Design review of a minibinder against PhnG

The target was PhnG, a phosphonate C-P lyase system protein from a Rhodospirillaceae bacterium.

Target sequence: MNNSPFKYPLETKKRQEWLSIISKSPTDLVSKLWASFPNKPTWNHLRSPEIGMVMVRGKAGGGGAGFNIGEMTVTRAAIRLQNGIAGIGYVRGRSKDHAEICAVLDAMLQDNTKYKEAERLVIEPLRKCLNEGNKKKSRKSANTKVEFFTMTRGD

Starting binder sequence: SNISITFDDEGDDLFKNNELLRIMVYNLFELLEDFVYDLYDGKSGEVEVEVSVKELLKFFIDFLKEIEQ

Modelled complex:
């Protein structure tokens, strides 16, 4: 059992970051960077890419009756690299390729032998583009990262 | 003003005990944040967003168990 507090929290935050970067980046940019990536690993599907929907509801004032805000389309995939490492992809939209690339990159970034190349060739360019886009689009009303919220039912 | 997400009790127990699930839910939070931001053009105010984690997990639950093995 791996209980190192320094390794566990850092690895979780790194994984959350790279999943965020890949999933929020434009599909065509992700596809271009992936197409150019040298020496891609081989992988098998644990879950083939599949398009789904998430109903998003809102509540005025945090407690009243809910109302439908809309349906968010998501595509997800899960893969396992030949070396056994599993990855997941969970992207907004209908691109099965984007979700699969996300899953493969997620697995590669967990592999110490592939991490630096994937970070340099894919994640860093994507992060840079996302940071530049955010600055142009919404400087005064910056999207705040949502804290995890947990609620127990009362019944 | 923030976006908040609620779970039912089954989602809460899974959330506490499954690192991969926590990562997936965090990724979902970011996608939801962007979705709501796009819908309201950055004027979300005090809108609480409710998503059924149980509905999402229906498609993932079996492979989450396989990955944990």
């Amino acid at each position: 059992m791996n209980n190192s507090p320094f390794k566990y929290p850092l690895e979780t935050k790194k994984r959350q970051e790279w999943l965020s970067i890949i999933s929020k980046s434009p599909t065509d940019l992700v596809s271009k960077l992936w197409a150019s990536f040298p020496n891609k690993p081989t992988w098998n599907h644990l879950r083939s890419p599949e398009i789904g929907m998430v109903m998003v509801r809102g509540k005025a004032g945090g407690g009243g009756a809910g109302f439908n805000i809309g349906e968010m389309t998501v595509t997800r995939a899960a893969i396992r690299l030949q070396n056994g490492i599993a990855g997941i992809g969970y992207v907004r939209g209908r691109s099965k390729d984007h979700a699969e690339i996300c899953a493969v990159l997620d697995a590669m970034l967990q592999d110490n032998t592939k991490y630096k190349e994937a970070e340099r060739l894919v994640i860093e360019p994507l992060r840079k583009c996302l940071n530049e886009g955010n600055k142009k689009k919404s400087r005064k009303s910056a999207n705040t990262k949502v804290e995890f919220f947990t609620m127990t039912r009362g019944d | 003003s923030n976006i908040s997400i609620t779970f039912d009790d089954e989602g809460d127990d899974l959330f506490k005990n499954n690192e991969l699930l926590r990562i997936m839910v965090y990724n979902l939070f970011e996608l939801l944040e962007d979705f709501v931001y796009d819908l309201y053009d950055g004027k979300s105010g005090e809108v609480e967003v409710e998503v059924s984690v149980k509905e999402l997990l229906k498609f993932f639950i079996d492979f989450l168990k396989e990955i944990e093995q």

All structures and binding outcomes described here were predicted by computation, and none was measured in an experiment.

1. The first mutant combined the binder swaps Asp8Asn, Leu20His, Leu32Trp and Val49Thr. Predicted binding was weaker than for the starting design, which remained the incumbent, or best design so far. No reliable placement on the target emerged. In the binder's second helix, Leu20 had rested against target Ile88 and Leu32 against target Met72. Polar histidine or bulky tryptophan may have suited these hydrophobic spots poorly, but neither was tested alone.

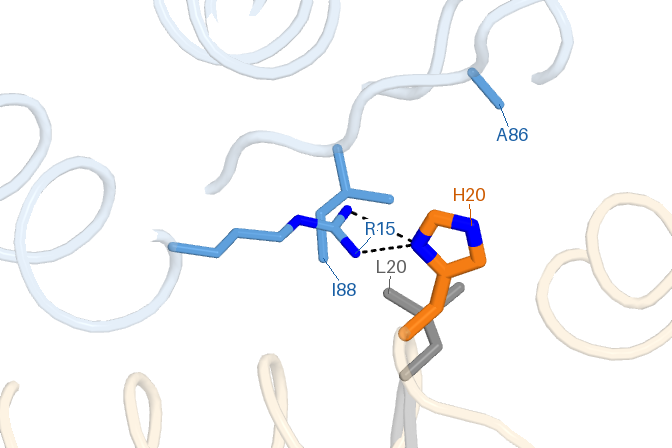
Leu20His near target Arg15, Ala86 and Ile88, with the old side chain gray, the new one orange and target residues blue. In every panel, a dashed line is a polar contact in that particular model; the text counts only contacts that most of the models share.

2. Phe7Trp, Glu19Asp, Leu32Arg and Glu46Arg together were expected to hurt, and were dropped. Again the binder could not be placed with confidence. Glu19 had hydrogen-bonded to target Thr12, which a shorter aspartate might not reach, and arginine brought a charge to the position facing target Met72. Both mutants that replaced Leu32 fared poorly, though the accompanying swaps left the cause open.

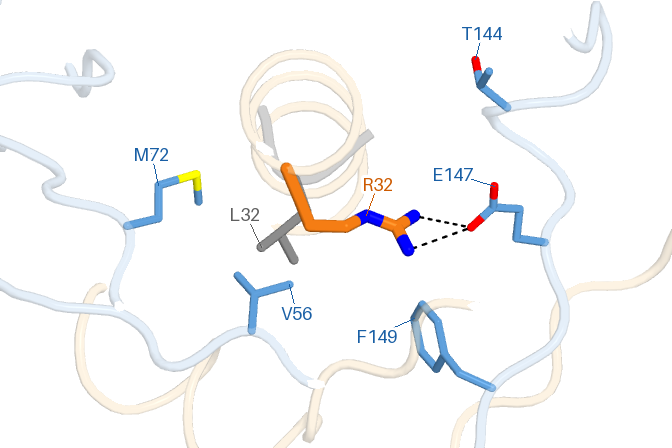
Leu32Arg with target Val56, Met72, Thr144, Glu147 and Phe149.

3. Phe29Ala, in the second helix, left predicted binding about the same, so the incumbent stayed. The phenylalanine had lain against target Val146 and Phe148, whereas alanine kept only Val146. The binder moved, and its first strand traded contacts near the target's C-terminus. An aromatic ring appeared dispensable here.

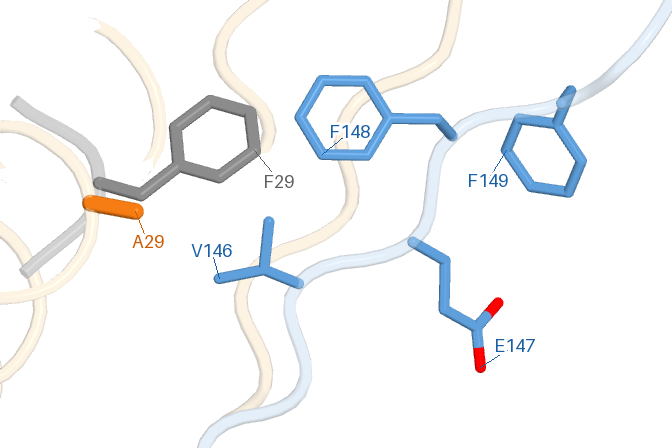
Phe29Ala beside target Val146, Glu147, Phe148 and Phe149.

4. With Asp8Pro, Glu50Leu and Phe63Leu, the mutant was predicted to bind more tightly and became the incumbent. In the third helix, Leu63 retained the ring's contacts with target Arg47 and Ala78, exchanging Ile88 for Leu46 as the binder resettled. Leu50, in the second strand, preserved the backbone hydrogen bond to target Arg57, and Pro8, in a loop, only grazed target Met151, as aspartate had. Leucine may have fitted the largely nonpolar patch at position 63 better, but the gain belonged to the set.

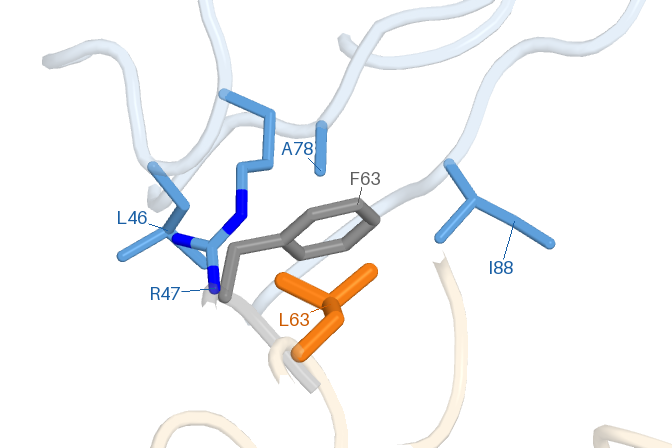
Phe63Leu among target Leu46, Arg47, Ala78 and Ile88.

5. Asn27Ser made little difference to predicted binding and was not kept. From the second helix, asparagine had hydrogen-bonded to target Ser23 and the backbone of target Tyr90. The shorter serine lost these bonds and merely brushed target Leu19 and Tyr90. Interfacial hydrogen bonds replace bonds to water, which may explain why these seemed worth so little.

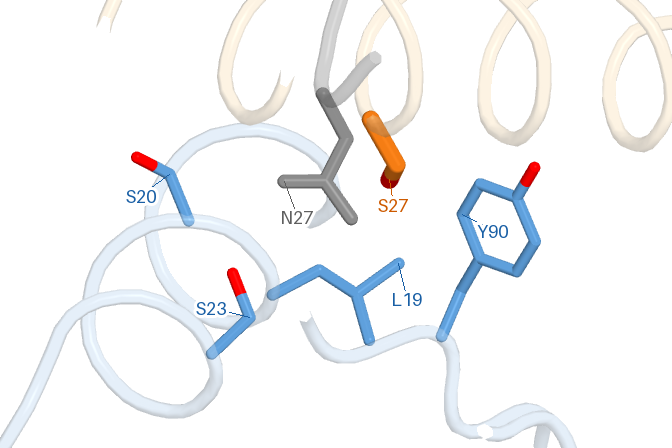
Asn27Ser with target Leu19, Ser20, Ser23 and Tyr90.

6. Predicted binding was far weaker with Leu28Arg, Asp34Glu and Glu55Lys, and the incumbent stood. Arg28 put a charge against target Val54 and Tyr90, where leucine had met the tyrosine ring. Glu34 kept the salt bridge to target Lys24 but lost the one to Arg139. In the third helix, Lys55 gave up glutamate's salt bridge to target Arg76. Burying a charge and reversing a favorable pairing were both plausible causes.

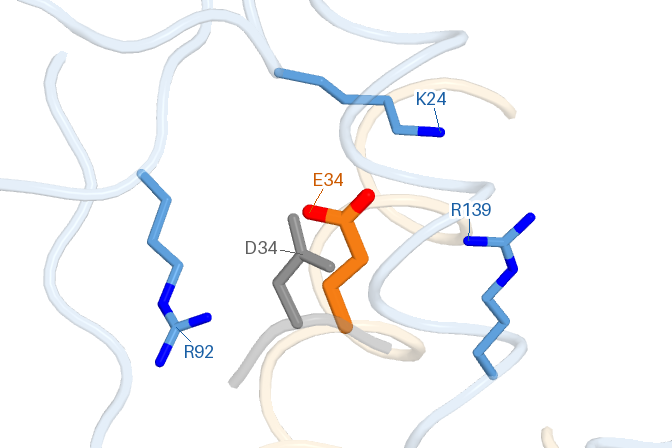
Asp34Glu near target Lys24, Arg92 and Arg139.

7. Phe35Ile alone was expected to hurt and was rejected. Late in the second helix, the ring had spanned target Val56, Glu71, Met72 and Arg92, while isoleucine reached only Met72 and Arg92. New contacts from the binder's first strand did not compensate. Since both side chains are hydrophobic, this site probably needed the breadth of the ring.

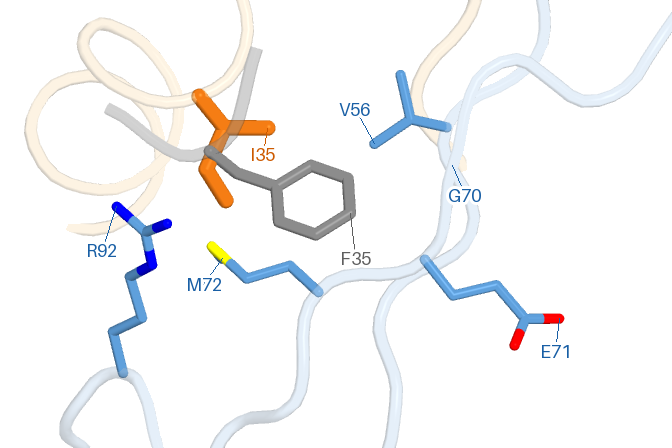
Phe35Ile against target Val56, Gly70, Glu71, Met72 and Arg92.

8. The Asp62Tyr mutant was predicted to bind about as well as the incumbent, which was retained. In the third helix, a hydrogen bond from the binder backbone to target Arg47 gave way to tyrosine leaning on that arginine. The binder repositioned, adding first-strand contacts with target Val146 to Phe148 while its Leu20 left target Ile88 and its Leu63 left target Leu46. Gains and losses may have canceled.

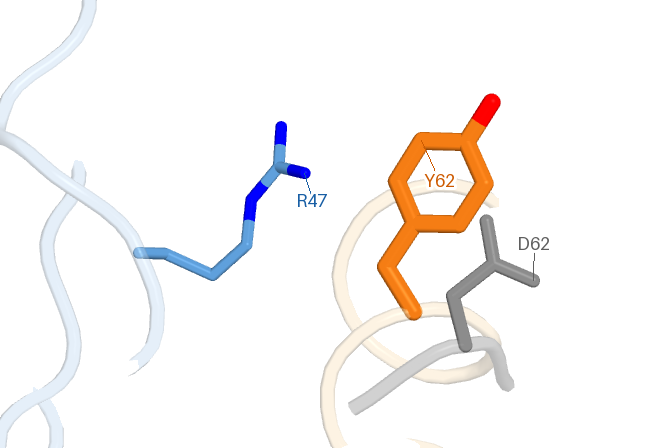
Asp62Tyr next to target Arg47.

9. Ile23Leu, Glu30Asp, Glu33Ile and Phe59Met produced a mutant predicted to bind more weakly, and it was set aside. Leu23 stayed against the target helix bearing Arg15 and Gln16, but exchanged Thr12 for Leu19. Asp30 still hydrogen-bonded to target Ser20, and Ile33 picked up target Phe148. Met59 moved to target Val54, leaving Arg47 and Arg76, which the ring had touched. Aromatic faces pair well with arginine, so that loss was one possible cause.

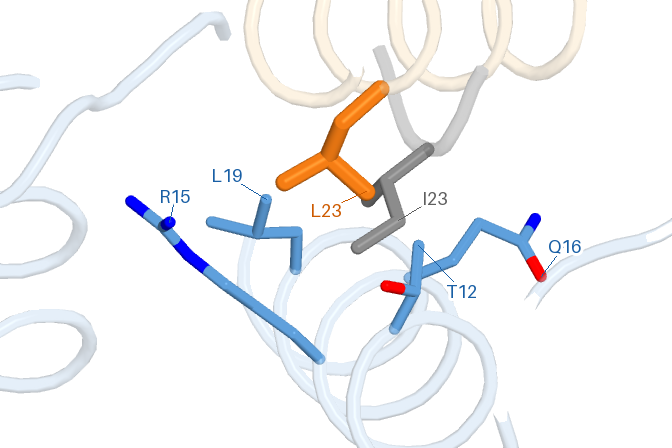
Ile23Leu along target Thr12, Arg15, Gln16 and Leu19.

10. The combination of Leu31Gln, Asp38Trp and Leu56Met weakened predicted binding and was discarded. Midway along the second helix, Leu31 had nestled among target Met72, Tyr90, Val91 and Arg92. Glutamine hydrogen-bonded to the target backbone there but lost Met72. Trp38 forfeited the salt bridge to target Arg92 and found no lasting partner, while Met56 remained on target Tyr90. The lost nonpolar contact or the lost charge pair could each have mattered.

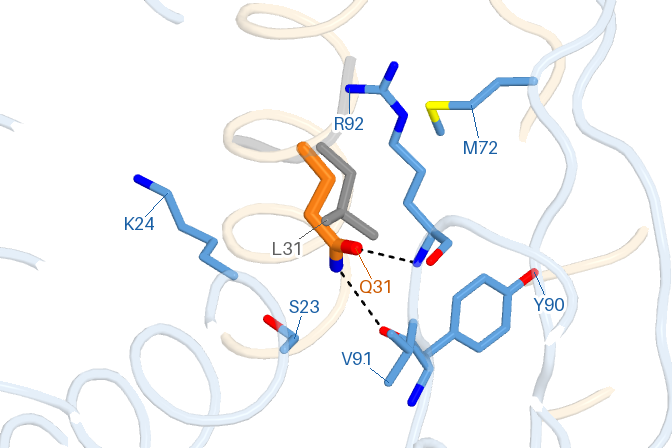
Leu31Gln among target Ser23, Lys24, Met72, Tyr90, Val91 and Arg92.

11. For Tyr40Ala, predicted binding was weaker, leaving the incumbent in place. At the end of the second helix, tyrosine had only skimmed target Ile69, and alanine was similarly marginal against target Ala142. The binder shifted, its first strand gaining contacts and its Phe15 leaving target Phe148. The local contacts did not explain the result; the ring may have supported the binder's own fold.

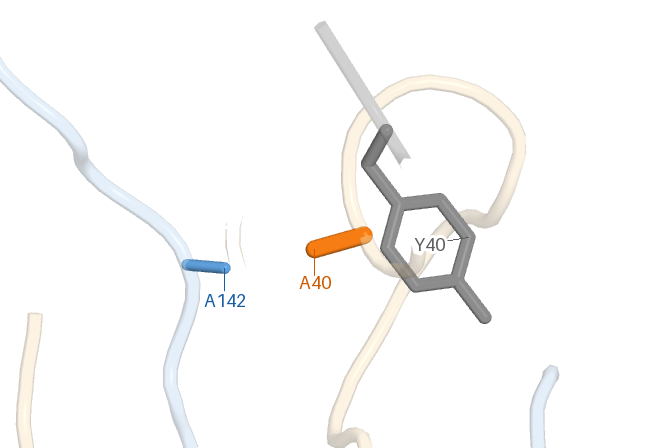
Tyr40Ala near target Ala142, with the old binder laid onto the new pose.

12. Glu33Lys was expected to help, and this mutant took over as incumbent. Glutamate had scarcely reached target Ala142, and lysine had no persistent partner, so direct contact did not account for the gain. The binder settled differently, with its Glu30 trading a hydrogen bond to target Ser20 for a salt bridge to target Lys24. Any benefit was probably indirect, perhaps through charge balance along the acidic second helix.

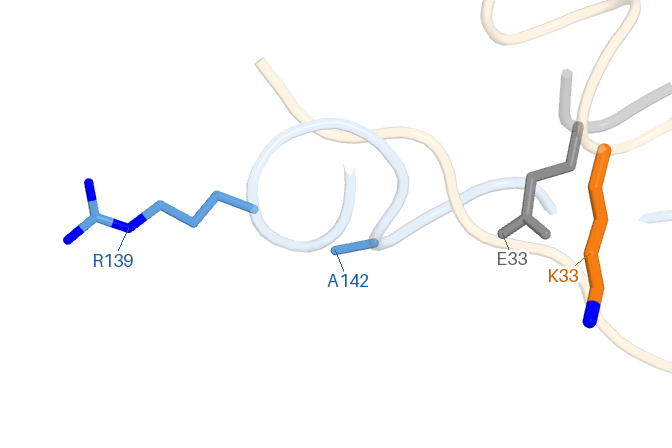
Glu33Lys with target Arg139 and Ala142.

13. Phe29Met, Val47Leu, Leu56Phe and Phe59Tyr gave stronger predicted binding, and all were carried into a new incumbent. Met29 touched target Val146 in place of Phe148. Leu47 lost a backbone bond to target Lys145 but reached target Ile69. In the third helix, Phe56 met target Tyr90 and Tyr59 stayed against target Arg47 and Arg76. As the binder adjusted, its Met24 also reached Tyr90. Fuller hydrophobic cover of the target's sheet was a plausible reason, though no swap was isolated.

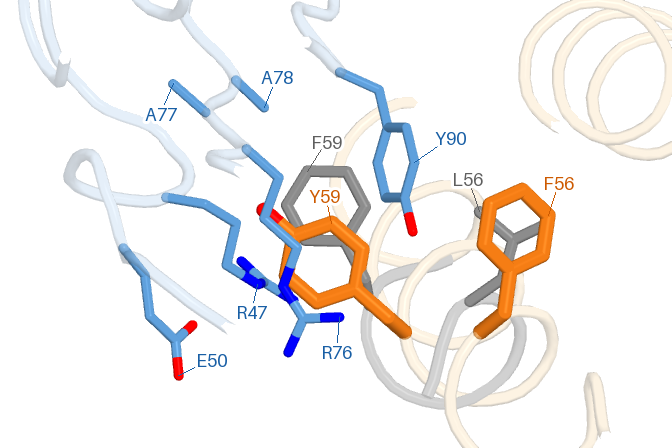
Phe59Tyr and Leu56Phe with target Arg47, Glu50, Arg76, Ala77, Ala78 and Tyr90.

14. Predicted binding was essentially unchanged by Tyr26His, which was not adopted. Both rings lay against target Gln16 from the binder's second helix, and no other contacts changed. This polar neighbor seemed to have no particular need for tyrosine.

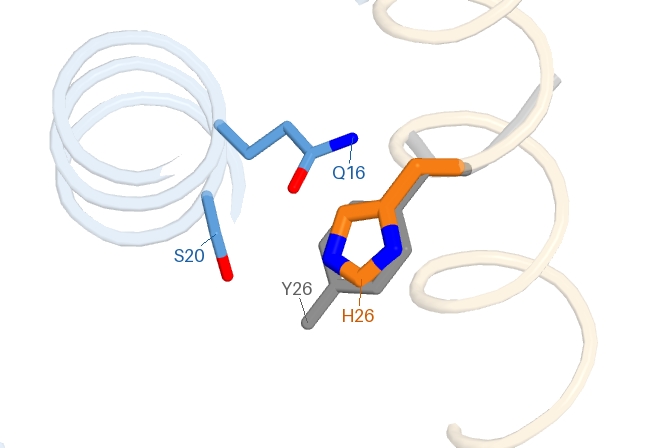
Tyr26His beside target Gln16 and Ser20.

15. The Leu63Gln mutant was predicted to bind far more weakly than the incumbent and was rejected. Glutamine formed hydrogen bonds to target Tyr90 and the backbone of target Ala77, but abandoned Leu46 and Ile88. Elsewhere, binder Leu20 came away from target Ile88 and binder Leu28 from target Tyr90. Phenylalanine and leucine had both been accommodated here, suggesting that a polar amide disrupted a hydrophobic cluster at a cost its hydrogen bonds could not repay.

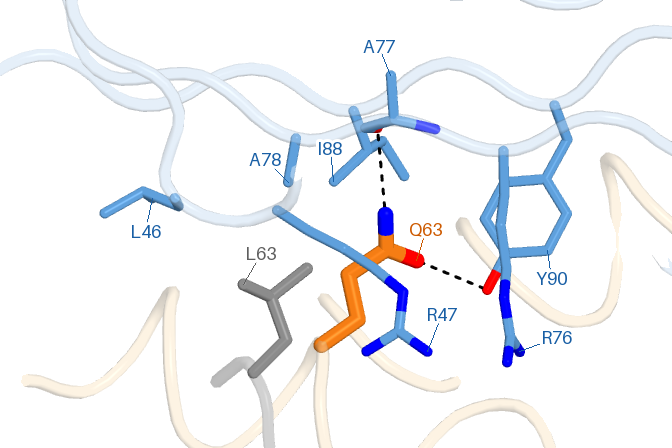
Leu63Gln among target Leu46, Arg47, Arg76, Ala77, Ala78, Ile88 and Tyr90.

16. Taken together, Ile3Asn, Leu28Ile, Met29Gln and Glu48Arg were expected to hurt, so none was kept. Arg48 preserved the backbone pairing with target Lys59 and added a salt bridge to target Glu147 and a hydrogen bond to target Gly62. Ile28 still met target Tyr90, but Asn3 and Gln29 made no sustained contact, and binder Glu55 lost its bridge to target Arg76. Even alanine at position 29 had reached target Val146, so polarity there may have contributed.

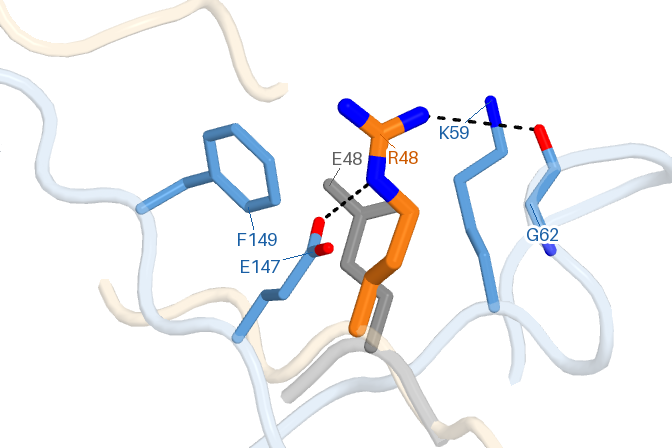
Glu48Arg near target Lys59, Gly62, Glu147 and Phe149.

17. Phe7Asp, Tyr26Lys, Lys33Glu and Leu50Glu had no clear net effect on predicted binding, and the incumbent remained. Asp7 lost the backbone bond to target Glu147, while Lys26 kept touching target Gln16. Glu50 held its backbone bond to target Arg57 but sat near the like charge of Glu147. With Glu33 restored, binder Glu30 returned from target Lys24 to Ser20. New second-strand contacts with target Lys145 and Val54 may have offset the losses, and the previously adopted Lys33 and Leu50 did not appear essential in this setting.

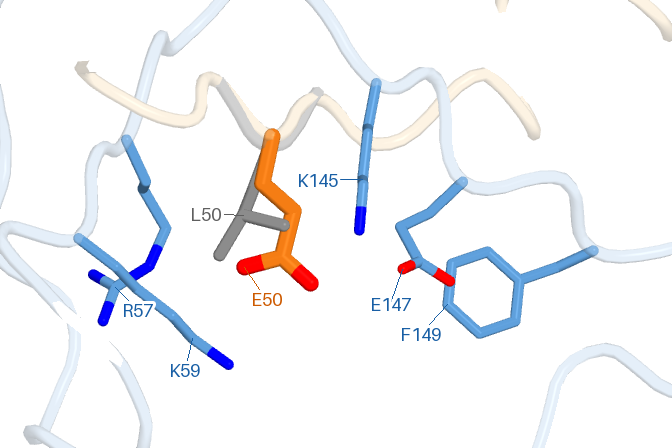
Leu50Glu with target Arg57, Lys59, Lys145, Glu147 and Phe149.

18. Predicted binding was weaker after Pro8Asn, Glu19Lys, Glu48Asn and Phe56Glu, and the mutant was dropped. Lys19 lost the hydrogen bond to target Thr12, Asn8 stayed clear of the target, and Asn48 maintained the backbone pairing with target Lys59. Glu56 gained a salt bridge to target Arg76 but placed a charge against target Val54 and Tyr90, and binder Met24 withdrew from that tyrosine. Charge on this hydrophobic surface may have been costly, although the swaps could not be separated.

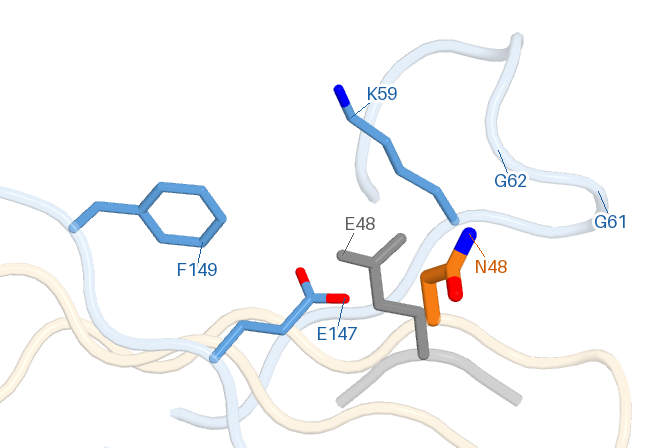
Glu48Asn beside target Lys59, Gly61, Gly62, Glu147 and Phe149.

The best design overall was mutant 13, carrying Asp8Pro, Phe29Met, Glu33Lys, Val47Leu, Glu50Leu, Leu56Phe, Phe59Tyr and Phe63Leu. It was predicted to bind far more tightly than the starting design, with a confidently modelled interface.

Final binder sequence: SNISITFPDEGDDLFKNNELLRIMVYNLMELLKDFVYDLYDGKSGELEVLVSVKEFLKYFIDLLKEIEQ

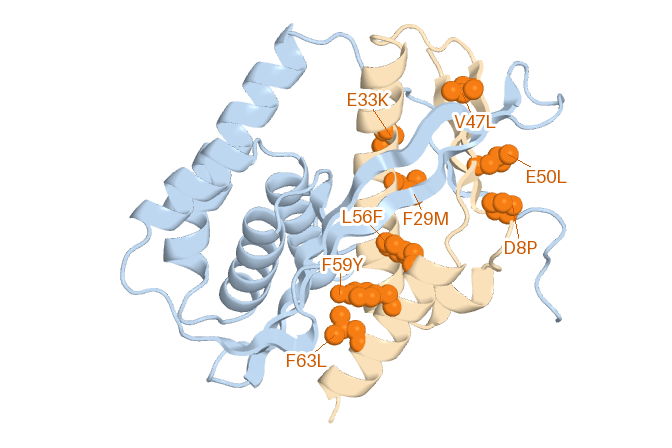
The whole final complex, with the target pale blue, the binder pale orange and side chains that differ from the start as orange spheres.

The predictions favored hydrophobic cover of the target's sheet. The clearest requirements were a nonpolar side chain at binder position 63, where leucine met target Leu46, Ala78 and Ile88, and a broad ring at position 35, over target Val56, Met72 and Arg92. Less directly, they supported nonpolar binder residues at 20, 24, 28, 31, 32 and 56 around target Met72, Ile88 and Tyr90, and an aromatic at 59 against target Arg47 and Arg76.

Around this core, the favored design paired binder Glu30 and Asp34 with target Lys24, Asp38 with target Arg92, and Glu55 with target Arg76, while binder Glu19 hydrogen-bonded to target Thr12. Binder positions 48 and 50 paired with the target's strand through their backbones, whichever side chain was modelled. Positions 26, 27 and 62 tolerated the swaps tried, and 29 accepted alanine. Tyr40 was worth keeping despite its slight contact, and Lys33 was expected to help in at least one setting. Above all, the predictions argued against shrinking Phe35 or putting polar or charged groups into the hydrophobic core, even when they offered new hydrogen bonds or salt bridges.